The target is the mRNA interferase HigB from Acidithiobacillus.

Target sequence: MRVIAVSMLRDFWKLHPSAELPLRAWYGEVVNATWTQPADIKAQYPSAGVLKNRRVVFNIKGNDYRLIVAVSYKLQIIYVKFAGTHKDYDAVDADTVDIS

Starting binder: DKELIKELHDFIKDSSLSMVKELFDYQLSVARSKSVTKKQVKHLKKVHKAAKIVLKYFKKNPGEVSKEIRDALEKFIKELKKALKKAEKVAPHN

All structures and binding changes here come from a model's prediction of each variant's interface, not from measurement.

## Trial 1: Y26S+V47M

Y26S+V47M sharply reduces predicted binding. In the starting binder, Tyr26 lies against the target's Arg2 and Ile77, and Val47 meets the target's Leu75. The variant cannot be placed reliably, so there are no new contacts to inspect. Losing the aromatic ring or crowding position 47 could each be responsible.

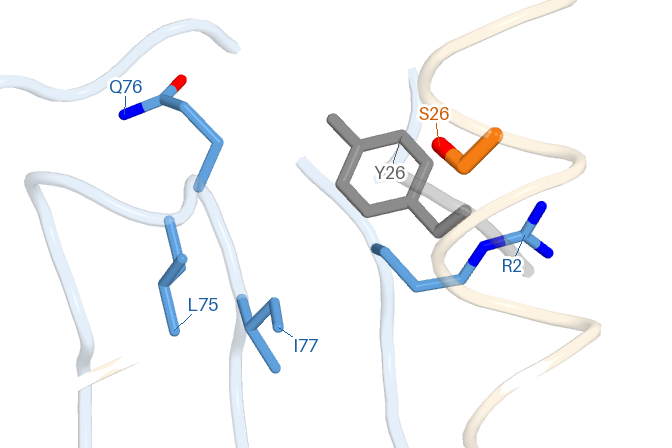
Y26S near target Arg2, Leu75 and Ile77, with the old side chain gray, the new one orange and target residues blue. In every panel, a dashed line is a polar contact in that particular model; the text follows the consensus of the predictions, so the two can differ.

## Trial 2: E3Q

With E3Q, predicted binding improves, making this the incumbent. Binder Gln3, in helix 1, rests against target Lys74 just as the glutamate did. Some contacts disappear elsewhere, including the salt bridge from binder Asp14 to target Lys81, so the contacts do not explain the gain.

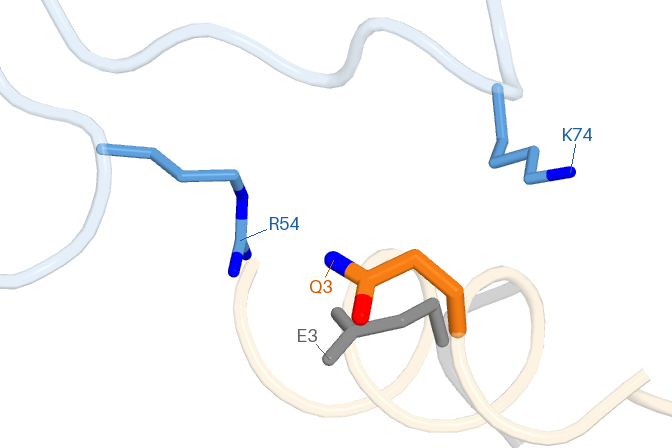
E3Q beside target Arg54 and Lys74.

## Trial 3: Q3Y+D10Y

Q3Y+D10Y reduces predicted binding. Binder Tyr3 only grazes target Lys74, while Tyr10 replaces a salt bridge to target Arg54 with packing. That arginine pairs with binder Glu7 instead, and binder Phe11 gains contacts too. The original charge pair may be worth more than these additions, but neither mutation is tested alone.

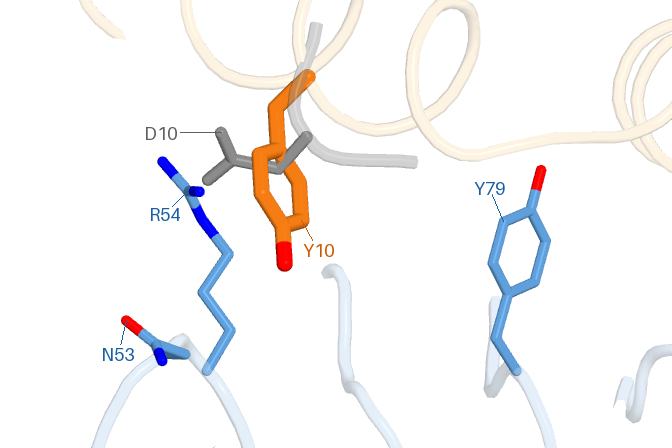
D10Y with target Asn53, Arg54 and Tyr79.

## Trial 4: E7D

Predicted binding is reduced by E7D. Binder Glu7 reaches from helix 1 to hydrogen bond with target Ser72 and the backbone of target Tyr73 and Lys74. Aspartate keeps only the Ser72 interactions. It has the same charge but is one methylene shorter, which suggests that reach matters for engaging this loop.

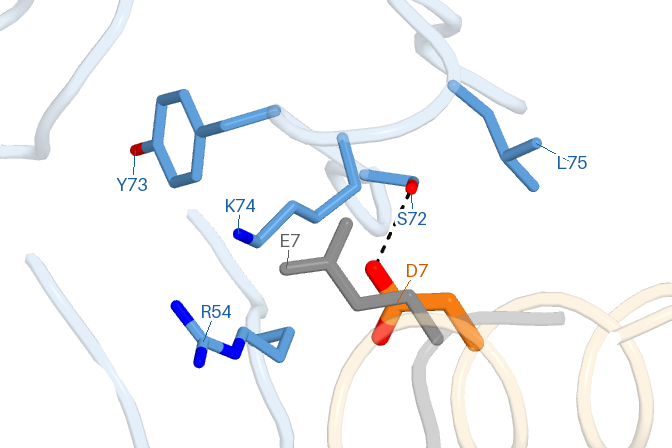
E7D with target Arg54 and the stretch from Ser72 to Leu75.

## Trial 5: H43F+P92A

H43F+P92A improves predicted binding, and both mutations join the incumbent. In binder helix 3, His43 hardly reached target Lys74, whereas Phe43 sits against both Lys74 and Leu75. A nonpolar ring suits the leucine and the hydrocarbon stem of the lysine. Binder position 92 makes no lasting contact before or after, so H43F is the likelier contributor, though it is not isolated.

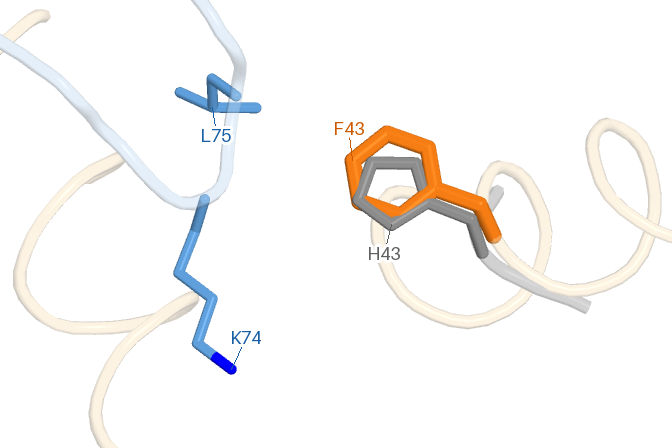
H43F next to target Lys74 and Leu75.

## Trial 6: M19V+E22L

After M19V+E22L, predicted binding is greatly reduced. Both binder residues sit in helix 2 against target Ile4, and Met19 also reaches target Tyr79. No dependable complex emerges for the variant. Valine's shorter reach and lower helix propensity are possible causes, as is removing an acid near target Arg2.

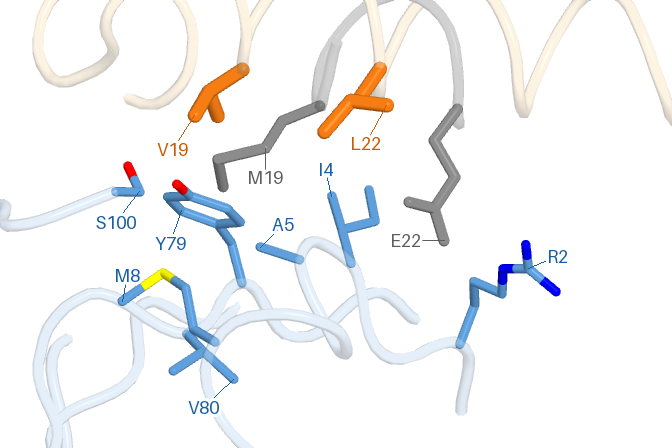
M19V+E22L with target residues including Arg2, Ile4, Ala5 and Tyr79.

## Trial 7: Q3Y+Y26A

Q3Y+Y26A brings a large reduction in predicted binding. The incumbent uses Gln3 against target Lys74 and Tyr26 against target Arg2, while the variant's placement is uncertain. As in trial 1, the ring at position 26 is gone, but Q3Y has also appeared in a losing variant, so either could matter.

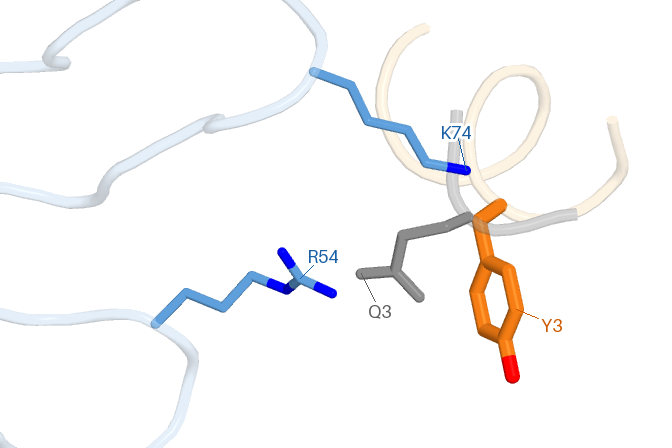
Q3Y near target Arg54 and Lys74.

## Trial 8: L23A

On its own, L23A reduces predicted binding. Binder Leu23, in helix 2, covers Ile4 and Ile77 on the target's strands, whereas alanine only brushes target Ile4 and Tyr79. Binder Leu8 and Phe11 also lose their respective contacts with target Leu75 and Ile77. The hydrophobic patch seems to loosen, despite a new hydrogen bond from binder Ser15 to target Lys81.

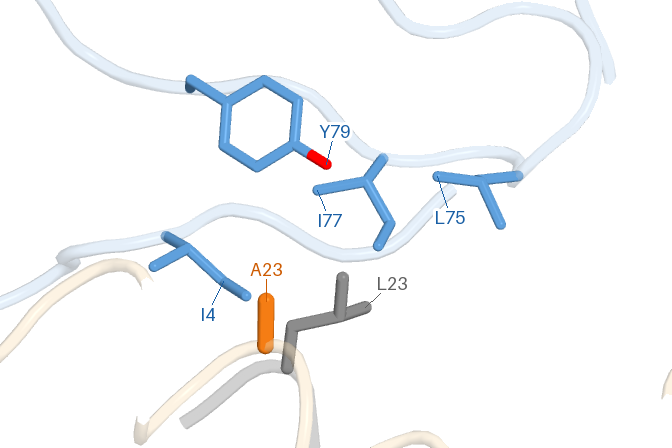
L23A facing target Ile4, Leu75, Ile77 and Tyr79.

## Trial 9: F11W+S16T+L23F+Y26D

Predicted binding is strongly reduced with F11W+S16T+L23F+Y26D. The incumbent's Phe11, Leu23 and Tyr26 together cover target Arg2, Ile4, Ile77 and Tyr79, while its Ser16 skims target Ser100. The variant has no trustworthy bound arrangement. Enlarging two side chains on the same patch while replacing a ring with an acid plausibly spoils the fit.

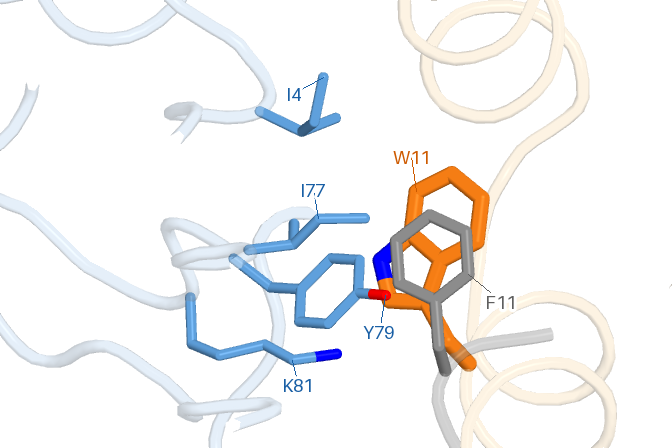
F11W among target Ile4, Ile77, Tyr79 and Lys81.

## Trial 10: S16N+Y26W+Q27L+K34E

S16N+Y26W+Q27L+K34E leaves predicted binding essentially unchanged, and the incumbent stays. Binder Trp26 lies against target Arg2 as tyrosine did, consistent with either ring serving there. Binder Asn16 remains peripheral, Leu27 loses the glutamine's faint contact with target Leu75, and position 34 stays off the interface. Binder Met19 picks up target Ile99 without evident net benefit.

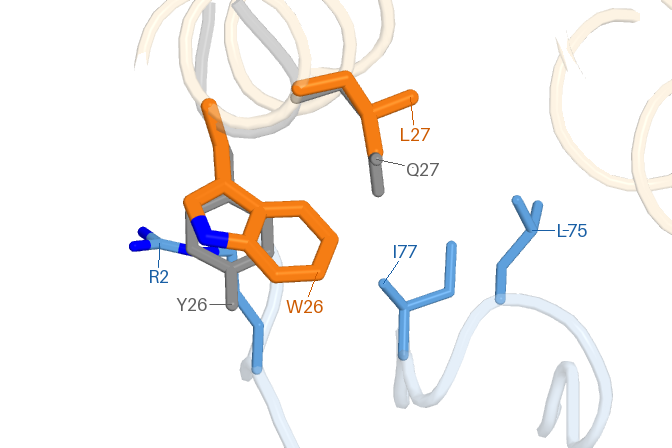
Y26W+Q27L with target Arg2, Leu75 and Ile77.

## Trial 11: E7K+L8S+F11S+E22D

E7K+L8S+F11S+E22D reduces predicted binding severely. The variant cannot be positioned with confidence, so only the old contacts offer clues. Lysine replaces the binder glutamate that hydrogen bonds to the target's Ser72 to Lys74 stretch, putting positive charge near target Arg54. The serines remove nonpolar cover from target Leu75, Ile77 and Tyr79, and E22D shortens a side chain touching target Ile4. Any of these could contribute.

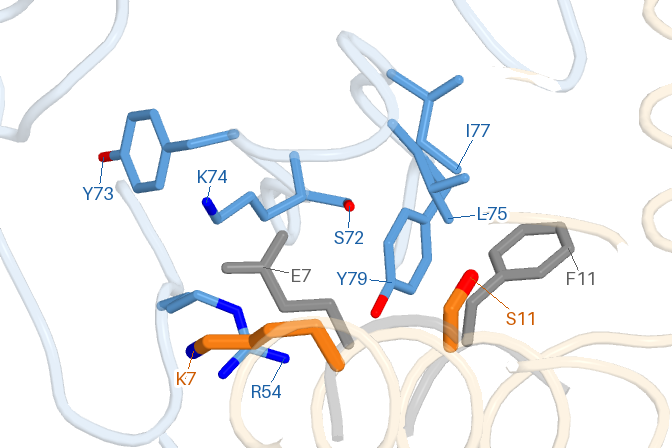
E7K+F11S, laid onto the incumbent's pose, with target residues including Arg54, Ser72, Lys74 and Tyr79.

## Trial 12: L8F+F11L+L23A+Q27L

Predicted binding improves with L8F+F11L+L23A+Q27L, and all four mutations pass into the incumbent. Binder Phe8 has less contact with target Leu75 than leucine did, Leu11 keeps target Tyr79 but gives up Ile77, and Ala23 is nearly clear of the target. In return, binder Leu27 settles against target Leu75. Binder Ser16 also gains a hydrogen bond to target Ser100, Glu22 reaches target Ala5, and Tyr26 regains target Ile77.

L23A was unfavorable alone, and Leu27 made no lasting contact in trial 10. Their effects therefore seem to depend on their neighbors, perhaps because the combined changes let helices 1 and 2 seat differently.

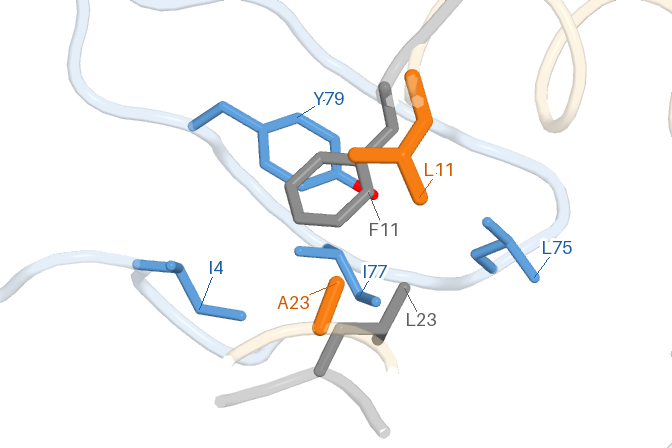
F11L+L23A opposite target Ile4, Leu75, Ile77 and Tyr79.

## Trial 13: V47R

V47R greatly reduces predicted binding. Binder Val47, in helix 3, has only a glancing contact with target Leu75, yet the arginine variant yields no reliable complex. A long, charged side chain probably fits poorly among the nonpolar groups around that leucine, or disturbs the binder's own packing.

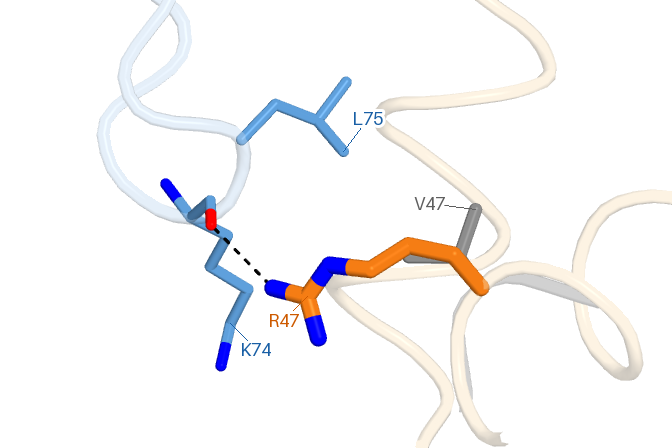
V47R near target Lys74 and Leu75.

## Trial 14: L11M+S15W

With L11M+S15W, predicted binding is much reduced. Binder Met11 keeps target Tyr79 and adds Leu75. Binder Trp15 trades the serine's hydrogen bond to target Lys81 for packing against target Ala70, Tyr79 and Lys81. Meanwhile, binder Asp14 loses its backbone hydrogen bond with that lysine, and binder Glu22 and Leu27 lose target Ala5 and Leu75, respectively. The added bulk may shift the binder off more useful contacts.

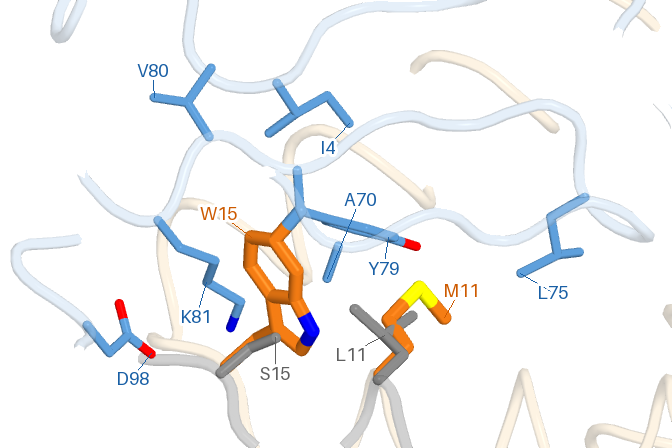
L11M+S15W with target residues including Ala70, Leu75, Tyr79 and Lys81.

## Trial 15: F8W

F8W causes a steep reduction in predicted binding. Binder Trp8 sits against target Leu75, which Phe8 scarcely reached, so the contacts do not account for the result. The larger ring might crowd the binder's own helices.

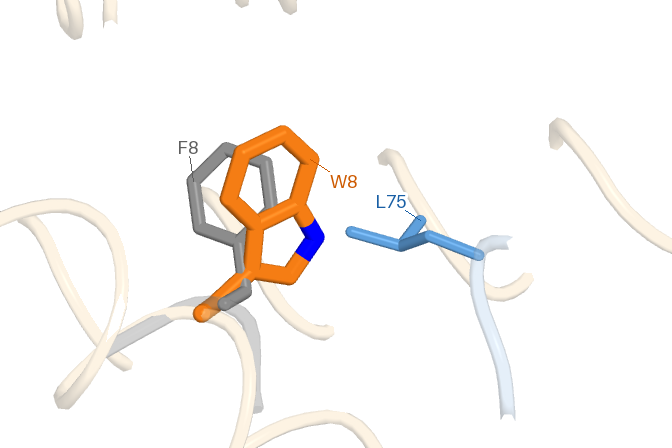
F8W beside target Leu75.

## Trial 16: S15K

Predicted binding is sharply reduced by S15K. The serine in this binder loop hydrogen bonds to target Lys81, while lysine leans on target Tyr79 and brings its own positive charge near Lys81. Binder Asp14 and Ser16 lose their hydrogen bonds to the target too, although Leu11 and Glu22 gain polar contacts. Repulsion probably contributes, and together with trial 14 this suggests a site suited to a small polar residue.

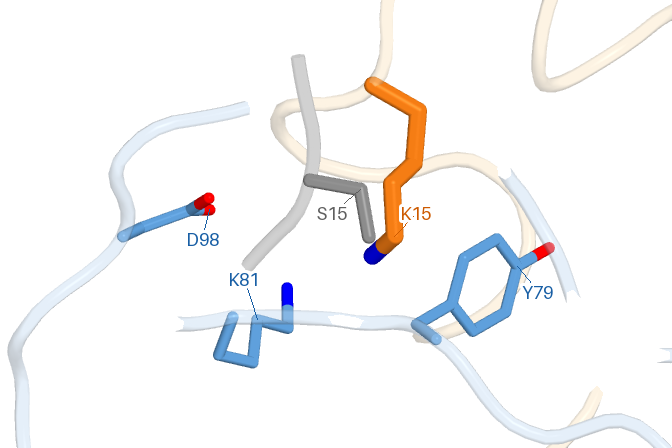
S15K with target Tyr79, Lys81 and Asp98.

## Trial 17: D14K+M19W

D14K+M19W reduces predicted binding. Binder Lys14 loses the backbone hydrogen bond with target Lys81 and only skirts target Lys81 and Asp98. Binder Trp19 keeps the methionine's contacts and spreads onto target Ala5, Met8, Val80 and Ser100. However, binder Ser16 loses its bond to target Ser100, and binder Glu22 exchanges target Ala5 for a salt bridge with Arg2. The broader packing apparently does not repay the lost hydrogen bonds.

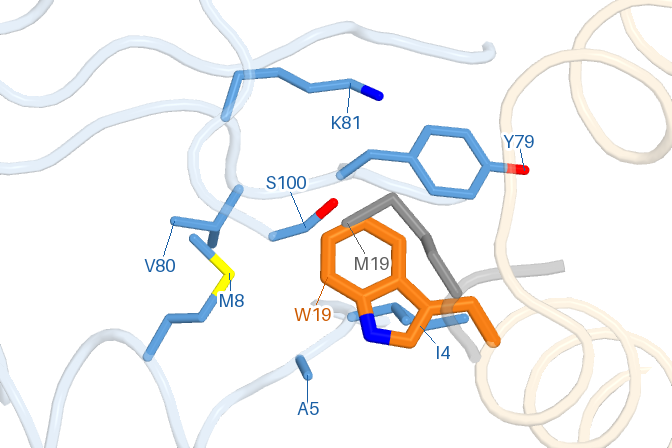
M19W with target residues including Ile4, Met8, Tyr79 and Ser100.

## The final design and what HigB wants

The best design is the incumbent from trial 12. It carries E3Q+L8F+F11L+L23A+Q27L+H43F+P92A, its modelled interface is confident, and its predicted binding is greatly improved over the start.

Final binder: DKQLIKEFHDLIKDSSLSMVKEAFDYLLSVARSKSVTKKQVKFLKKVHKAAKIVLKYFKKNPGEVSKEIRDALEKFIKELKKALKKAEKVAAHN

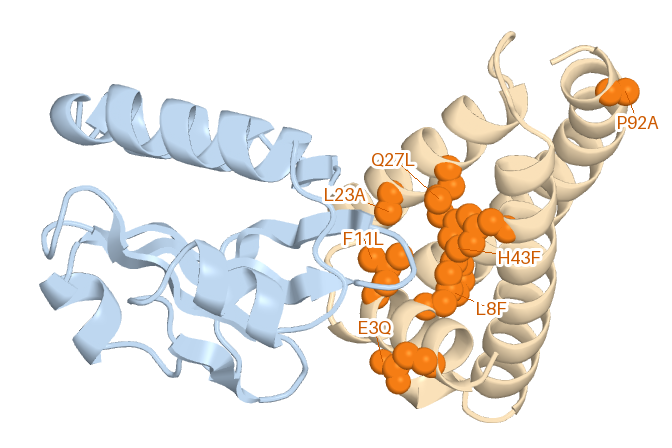
The final complex, with the target pale blue, the binder pale orange and side chains that differ from the start as orange spheres.

The predictions favor nonpolar cover for target Ile4, Leu75, Ile77 and Tyr79. The binder's Leu4, Leu27 and Phe43 surround the leucine, while its Leu11 and Met19 lie on the target's strands. An aromatic residue at binder position 26 appears to suit target Arg2, although that position is never changed alone.

Around this patch, they favor polar groups with the right reach. Binder position 7 prefers glutamate to aspartate for the target's Ser72 to Lys74 stretch, and binder Asp1 and Asp10 pair with target Lys74 and Arg54. Even so, neutral glutamine outperforms glutamate at binder position 3. Binder Asp14, Ser15 and Ser16 supply hydrogen bonds with target Lys81 and Ser100 that look worth preserving.

The predictions argue against positive charge at binder positions 15 and 47 and tryptophan at position 8. Less directly, they also disfavor tryptophan at 15 and 19, despite the contacts it adds. Side-chain sizes at binder positions 8, 11, 23 and 27 are best chosen together, since a mutation that reduces predicted binding alone can belong to a combination that improves it.